How does a binder grip a site made mostly of loops, where prolines and other nonpolar side chains lie among charges and exposed backbone? That is the problem a Nudix hydrolase domain-containing protein from Verrucomicrobiota poses for this nanobody.

Target sequence: MENLKISTKALIIRDNSILVVKKSPDRRQKHYTLPGGKQKADETLHRSLAREVFEETGATIDIEELIWTNERRIHPKGKQERITHKIEYIFRCFIKDGYKAKMGPIPDSNQTGVRWLRIEKLEQYRIAPKRLRATLNDLLLKLD

Starting nanobody: EVQLVESGGGLVQAGGSLRLSCVASGITVETSVMAWYRQPPGNERDWVATIWLDSTFYADSVKGRFTVSRDNAKNTLYLQMNSLEPEDTATYYCWDHEADIWGQGTLVTVSS

The two are predicted to dock like this:
Amino acid sequence: MENLKISTKALIIRDNSILVVKKSPDRRQKHYTLPGGKQKADETLHRSLAREVFEETGATIDIEELIWTNERRIHPKGKQERITHKIEYIFRCFIKDGYKAKMGPIPDSNQTGVRWLRIEKLEQYRIAPKRLRATLNDLLLKLD
Amino acid sequence: EVQLVESGGGLVQAGGSLRLSCVASGITVETSVMAWYRQPPGNERDWVATIWLDSTFYADSVKGRFTVSRDNAKNTLYLQMNSLEPEDTATYYCWDHEADIWGQGTLVTVSS
């Protein structure tokens, strides 16, 4: 049985900004990514996304269209021969105006913040993965 | 008004144990989603543990060593810290999710 990992991410736009999660895995390599995470075995994509966004940011979202997918096969180094098949989805999502960016109740261990990044200044930030950064620029131009 | 008051911090040697307390007023600890955070010197606040009803959640760095719990009769949240390491040195904060309110913090210093 191959190692399959499915994750979902939310593109949340408000006031010319996107909602992101700050990650600091070793306090040196700080980066930003979209809220979301790995699907659990018994979850639909929408339930997984709603749960992860709430856990990380405390936000309740309305999930709209699927706007991007990425599929990768990852070969581990060393003695492990098991290939990881990773599928990532990005949905366009909306959030109510009253939400204030804050840590959610159950953040990821590497998560150190939640904030709005102005779309016009995205190039000033380290956004992971790199493919997401390029895709975000295209998506944000089309969704305006 | 919501208030959270941490206590129990102090100086402890590596390998030791310490229990922090957070006394709450203006909220009911039993039904609240509450967490412990810590801020190492010169660093950002890091999430440590969350309690939500009968469930507990922990950052990877503290799993197996720290336990979050509560005493509903005393409206108090606890953090039991065992096998302390110098890297656990920080100001520890109690936090309520709904109110987005922090306590004043209590300093924990772990010496080698």

Numbering runs sequentially along each chain, without an antibody scheme. Each step mutates the running best, initially the starting nanobody. All structures and binding effects here are computed, and only experiments could confirm them.

Q: Step 1 makes Phe57Tyr in CDR2 and Asp100Ser in CDR3, where the old residues rest against target Ile106 and Lys102, respectively. Is it true that this would impair recognition?

A: True, predicted recognition is severely impaired. No reliable bound arrangement emerges, so the added hydroxyl at 57 and the lost charge at 100 cannot be judged separately.

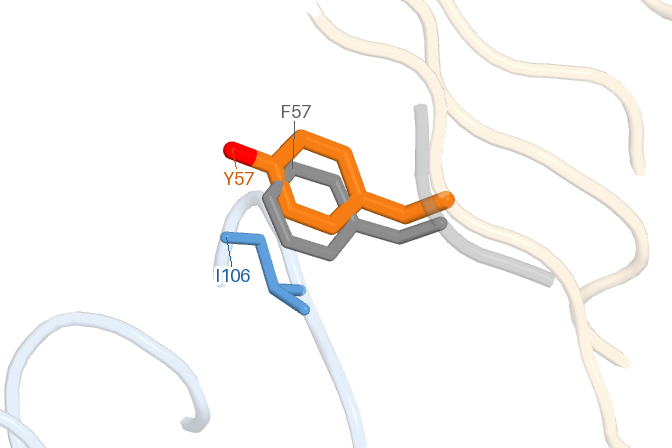
Phe57Tyr beside target Ile106, with the old side chain gray, the new one orange and the target blue. Only one of the repeated predictions is pictured each time, with dashes for its possible hydrogen bonds; the text counts only contacts that most of the models share.

Q: Step 2 pairs Val33Ala in CDR1 with Thr50Ile in CDR2. Val33 grazes target Pro105, and Thr50 hydrogen-bonds to that proline's backbone. Is affinity lost or gained?

A: Much predicted affinity is lost, and the binder's placement becomes uncertain. Isoleucine lacks threonine's hydrogen-bonding hydroxyl, which may matter, as may the smaller side chain at 33.

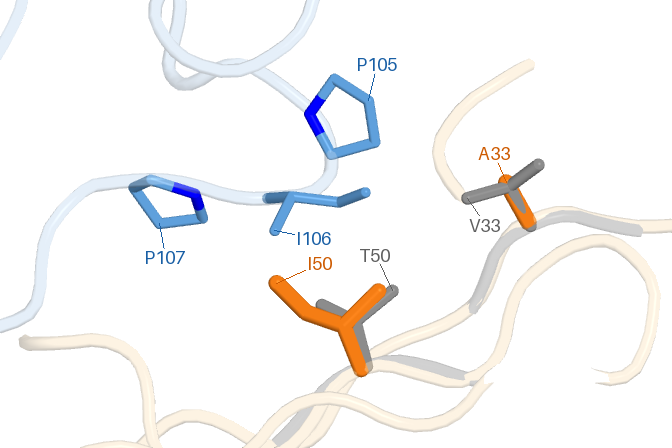
Thr50Ile and Val33Ala laid onto the earlier pose, near target Pro105, Ile106 and Pro107.

Q: Step 3 combines Phe57Tyr with His97Met in CDR3. Phe57 touches target Ile106, while His97 meets target Gly104 and Pro105 and makes a backbone hydrogen bond to Lys102. Does the hold strengthen?

A: Yes, modelled binding strengthens, and both mutations carry forward. Tyr57 keeps its contact. Met97 keeps the hydrogen bond and target Pro105 but loses Gly104, and binder Thr50 now also leans on that proline. Methionine may suit this nonpolar patch, though neither mutation is isolated. Since Tyr57 is tolerated here, Asp100Ser looks the likelier cause in step 1.

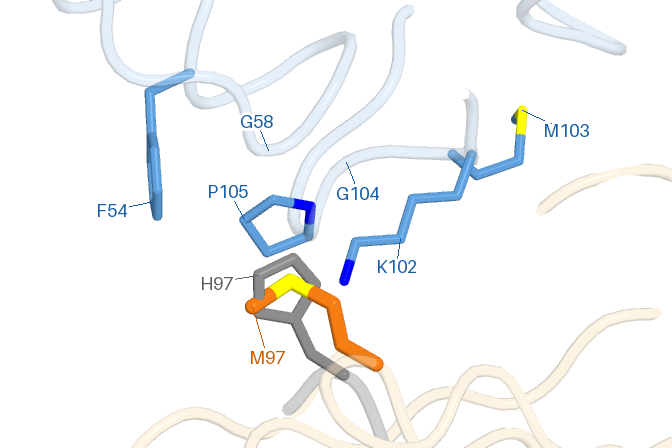
His97Met among target Phe54, Gly58 and Lys102 through Pro105.

Q: Step 4 makes Tyr57Met and Ala59Tyr in CDR2. Tyr57 lies against target Ile106, and Ala59 has no lasting contact. Does recognition improve?

A: No, predicted recognition worsens greatly, leaving no dependable pose. Losing a ring at 57 or crowding position 59 could be responsible.

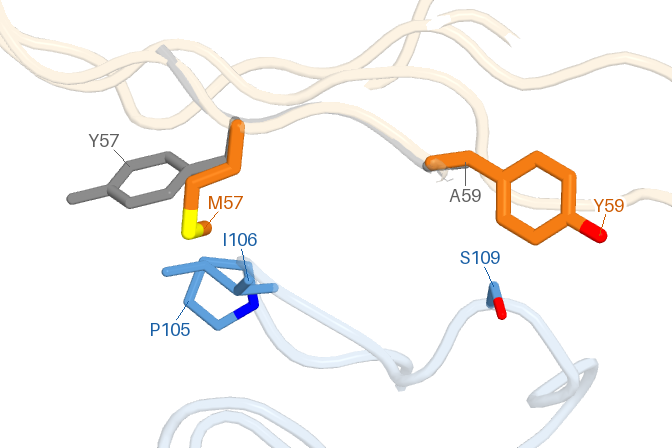
Ala59Tyr and Tyr57Met laid onto the earlier pose, near target Pro105, Ile106 and Ser109.

Q: Step 5 makes Trp52Tyr and Ala59Ser in CDR2. Trp52 spans target Phe54, Pro105 and Ile106, while Ala59 has no regular partner. How does this variant fare against the running best?

A: It is predicted to fare far worse. Neither new residue keeps in touch with the target, suggesting that tyrosine cannot cover the nonpolar surface reached by tryptophan's double ring. Ser59 may also contribute.

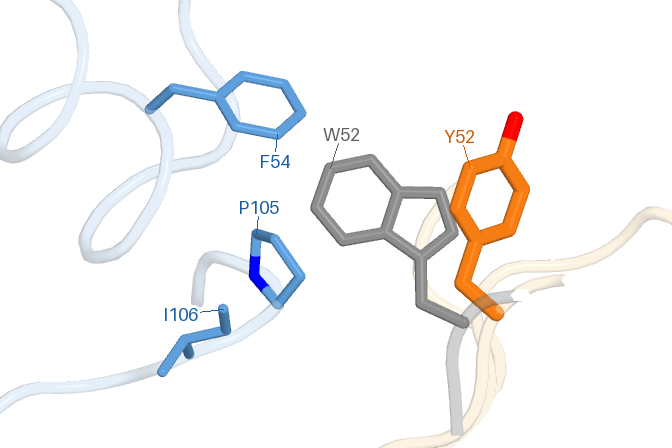
Trp52Tyr beside target Phe54, Pro105 and Ile106.

Q: Step 6 joins Glu30Ser in CDR1 with Met97Phe. Glu30 has no stable contact, while Met97 touches target Pro105 and bonds through its backbone to Lys102. Is it true that recognition would suffer?

A: Not true; computed recognition improves, and both mutations are kept. Phe97 retains the hydrogen bond and nestles against target Phe54, Gly58, Lys102, Gly104 and Pro105, although binder Thr50 loses its extra packing. Ser30 finds no partner, so the likelier explanation is that the flat, nonpolar ring fills this patch more fully.

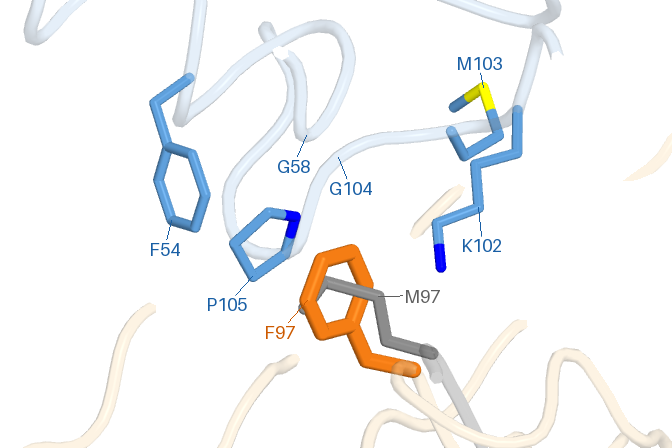
Met97Phe among target Phe54, Gly58 and Lys102 through Pro105.

Q: Step 7 makes Tyr57Val and, in CDR3, Trp95Asn. The old rings contact target Ile106 and Met103, respectively. Does affinity rise or fall?

A: Predicted affinity falls steeply, with no trustworthy placement. Both replacements are much smaller, so nonpolar contact is plausibly lost at either position.

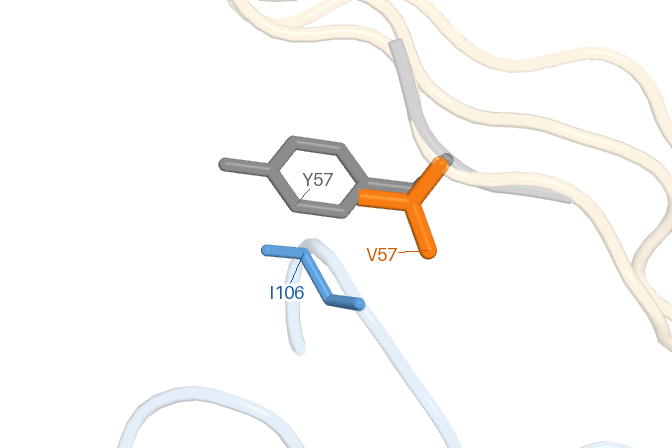
Tyr57Val laid onto the earlier pose, beside target Ile106.

Q: Step 8 makes Ala59Phe and Phe97Glu. Ala59 now brushes target Ser109, and Phe97 covers the patch around target Phe54 and Pro105. Does binding strengthen?

A: No, modelled binding is much weaker and the pose is unresolved. Burying glutamate's charge in a largely nonpolar patch is probably costly, and bulk at 59 may add to that.

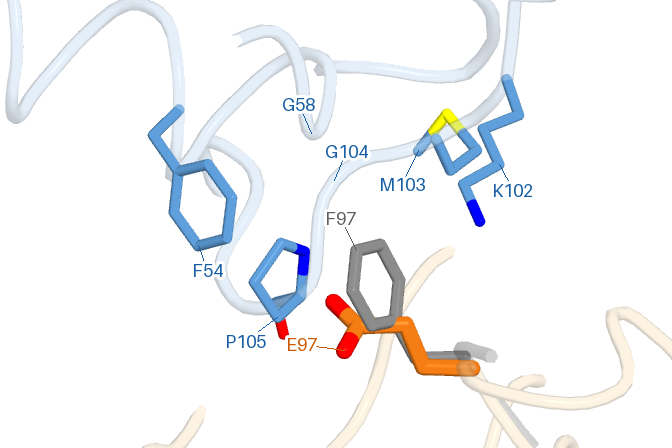
Phe97Glu laid onto the earlier pose, among target Phe54, Gly58 and Lys102 through Pro105.

Q: Step 9 makes Trp52Phe and Tyr57Ile. Both old rings touch target Ile106, and Trp52 also reaches target Phe54 and Pro105. Is the target recognized better?

A: No, predicted recognition is far worse, with no clear bound geometry. Both replacements are hydrophobic, which suggests that size and shape matter as well as greasiness.

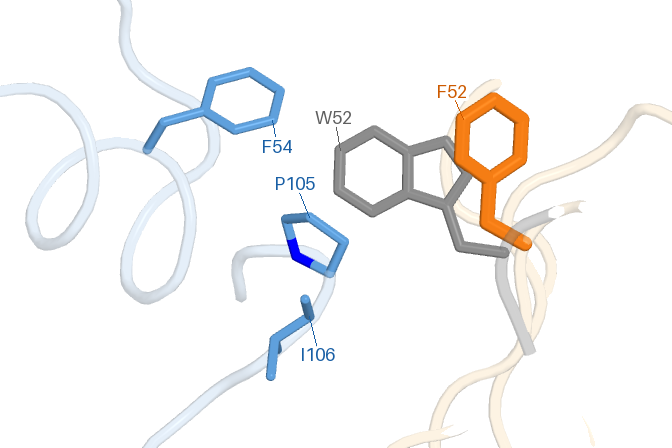
Trp52Phe laid onto the earlier pose, beside target Phe54, Pro105 and Ile106.

Q: Step 10 makes Tyr57Asp and Phe97Asn, replacing the rings on target Ile106 and on the patch around target Pro105. How does it fare?

A: It fares far worse in the prediction and settles into no convincing position. Short polar side chains probably offer these surfaces too little contact to repay shedding their water.

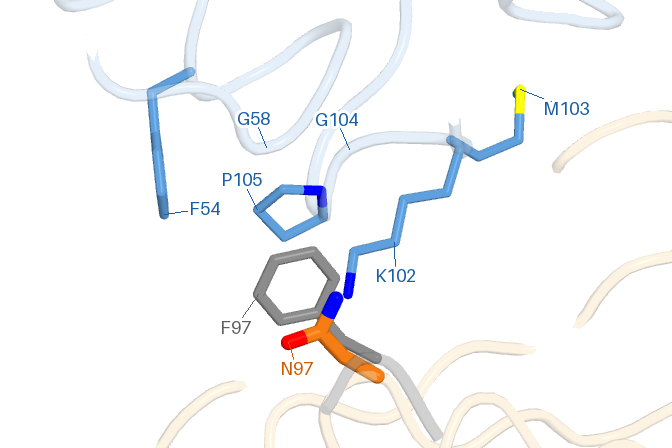
Phe97Asn laid onto the earlier pose, among target Phe54, Gly58 and Lys102 through Pro105.

Q: Step 11 makes Thr50Tyr and Phe97Ala. Thr50 bonds to the backbone of target Pro105, and Phe97 covers that proline and its surroundings. Is it true that this would impair recognition?

A: True, computed recognition is badly impaired, and no pose is reliable. Alanine may leave a gap where the ring sits, while tyrosine may be too long to reproduce threonine's bond.

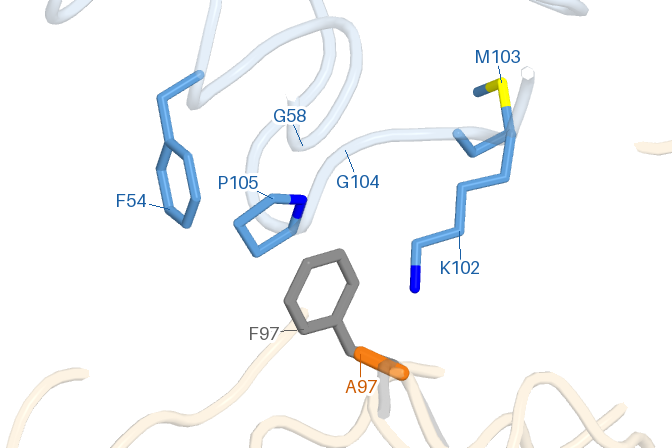
Phe97Ala laid onto the earlier pose, among target Phe54, Gly58 and Lys102 through Pro105.

Q: Step 12 makes Thr50Phe and Trp52Val. Thr50 hydrogen-bonds to target Pro105, and Trp52 lies across target Phe54, Pro105 and Ile106. Is affinity gained or lost?

A: A large loss is predicted, without a credible placement. Adding a ring at 50 removes the hydroxyl and apparently cannot make up for shrinking 52.

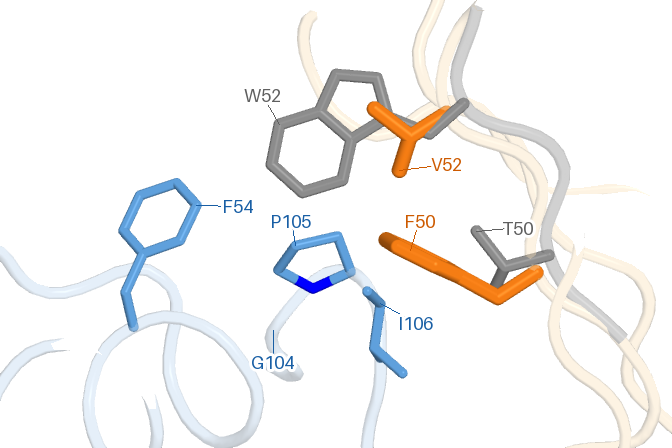
Trp52Val and Thr50Phe laid onto the earlier pose, near target Phe54 and Gly104 through Ile106.

Q: Step 13 makes Tyr57Val and Asp100Tyr, at residues touching target Ile106 and Lys102, respectively. Does the grip tighten?

A: No, the modelled grip is much weaker and its geometry uncertain. Valine has less reach, and Asp100's negative charge may suit the target lysine even without a salt bridge.

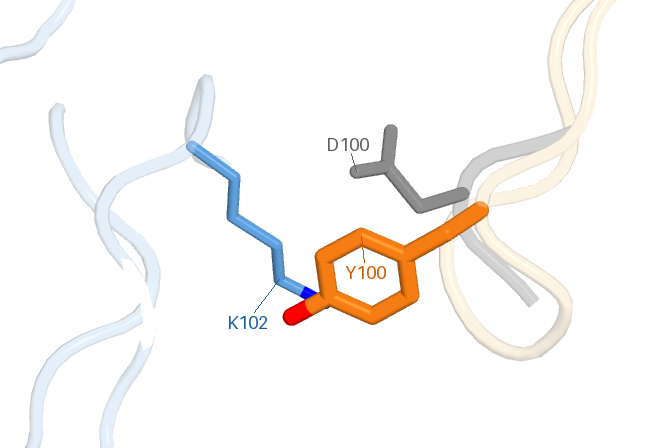
Asp100Tyr laid onto the earlier pose, beside target Lys102.

Q: Step 14 makes Leu53Gly in CDR2 and Ala99Arg in CDR3. Neither old residue consistently touches the target. Does recognition improve?

A: Yes, predicted recognition improves, and both mutations join the running best. Neither new residue makes a lasting contact, though binder Asp60 now also rests against target Ser109. The contacts do not really explain the gain.

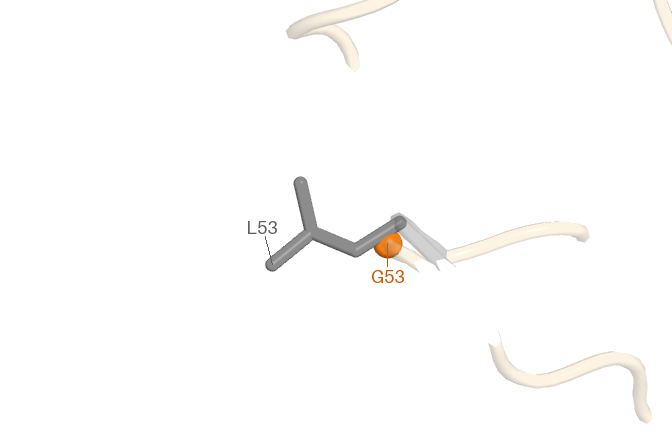
Leu53Gly, with no target residue close enough to draw.

Q: Step 15 makes Thr50Val and Tyr57His. Thr50 bonds to the backbone of target Pro105, and Tyr57 leans on target Ile106. How does this compare with the running best?

A: It is predicted to fare worse, in a different pose. His57 still meets target Ile106, while Val50 touches target Phe54 and Pro105 without the hydrogen bond. Valine resembles threonine in shape, hinting that the hydroxyl matters, but His57 and the shift cloud that inference.

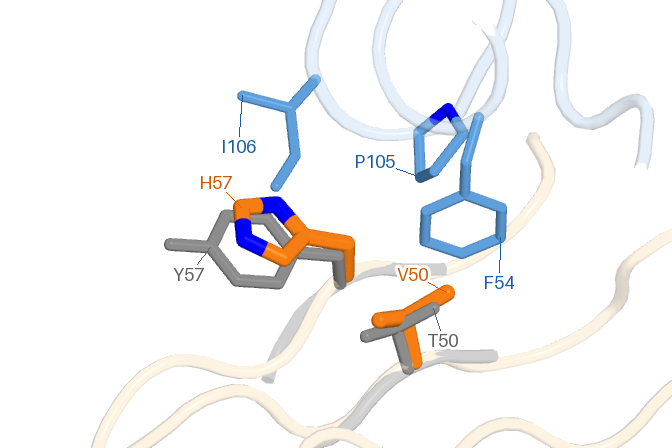
Thr50Val and Tyr57His near target Phe54, Pro105 and Ile106, with the old binder laid onto the new pose.

Q: Step 16 makes Trp52Leu and Tyr57Leu. The old rings share target Ile106, with Trp52 extending to target Phe54 and Pro105. Is it true that recognition would decline?

A: True, a steep decline is predicted. Leu57 maintains contact with target Ile106, but Leu52 only skims it, and binder Asp60 loses its hydrogen bond and packing with target Ser109. Reduced coverage at 52 seems the likelier cause.

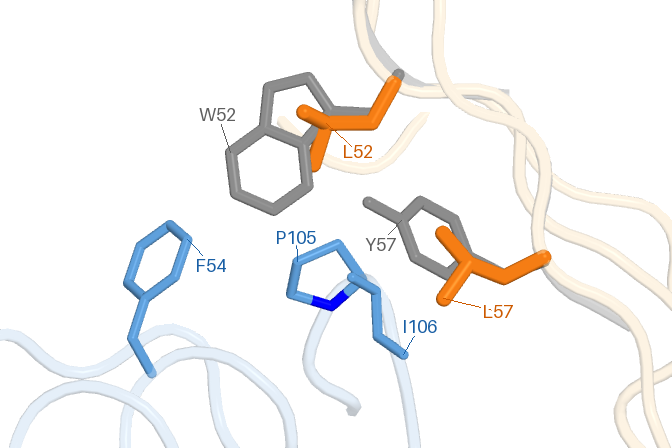
Trp52Leu and Tyr57Leu beside target Phe54, Pro105 and Ile106.

Q: Step 17 makes Trp52Gln and Tyr57Phe, changing the same rings over target Phe54, Pro105 and Ile106. Does the variant lose or gain affinity?

A: It loses a great deal of predicted affinity. Phe57 rests on target Ile106, which Gln52 scarcely reaches, and binder Asp60 and Asp100 lose their packing against target Ser109 and Lys102. Phe57 makes the same contact in the starting design, so suspicion falls on the smaller, polar Gln52.

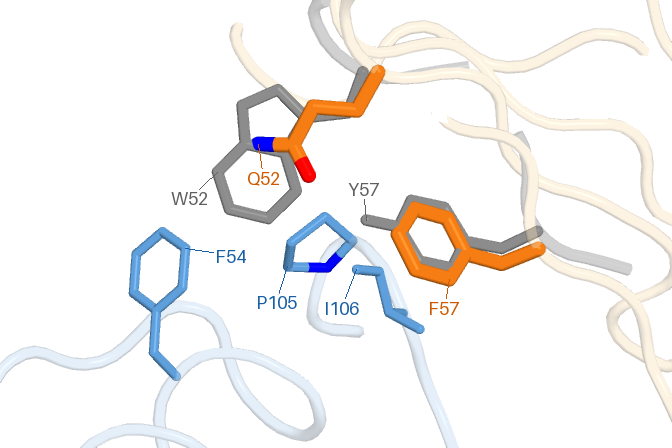
Trp52Gln and Tyr57Phe beside target Phe54, Pro105 and Ile106.

The overall best comes from step 14 and is predicted to bind far better than the start. It carries Glu30Ser, Leu53Gly, Phe57Tyr, His97Phe and Ala99Arg.

Final nanobody: EVQLVESGGGLVQAGGSLRLSCVASGITVSTSVMAWYRQPPGNERDWVATIWGDSTYYADSVKGRFTVSRDNAKNTLYLQMNSLEPEDTATYYCWDFERDIWGQGTLVTVSS

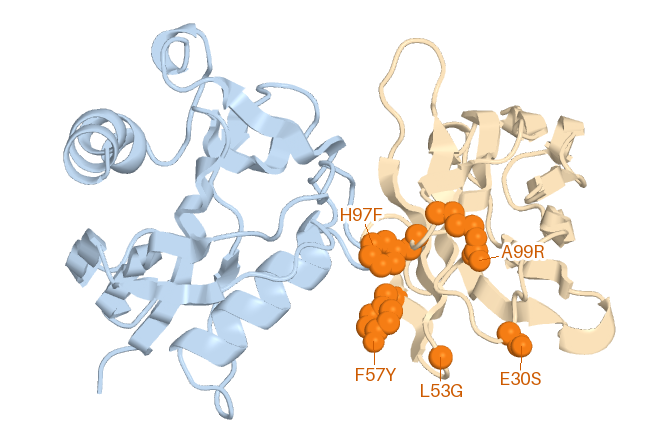
The whole final complex, with the target pale blue, the binder pale orange and side chains that differ from the start as orange spheres.

The predictions favor broad aromatic coverage of target Phe54, Pro105 and Ile106, supplied by binder Trp52, Phe97 and Tyr57. They also favor a small hydrogen-bond donor, Thr50, at the backbone of target Pro105, and an acidic Asp100 beside target Lys102. In the unmutated framework, Tyr37 and Trp47 cover target Met103 and Pro107, Glu44 forms salt bridges with target Lys22 and Lys30, and Asp60 bonds to target Ser109.

The predictions disfavor variants that shrink binder Trp52 or Trp95, put small or polar residues at 97, remove the ring at 57, replace Thr50 or Asp100, or enlarge Ala59. Because every mutation comes paired with another, each preference remains an inference.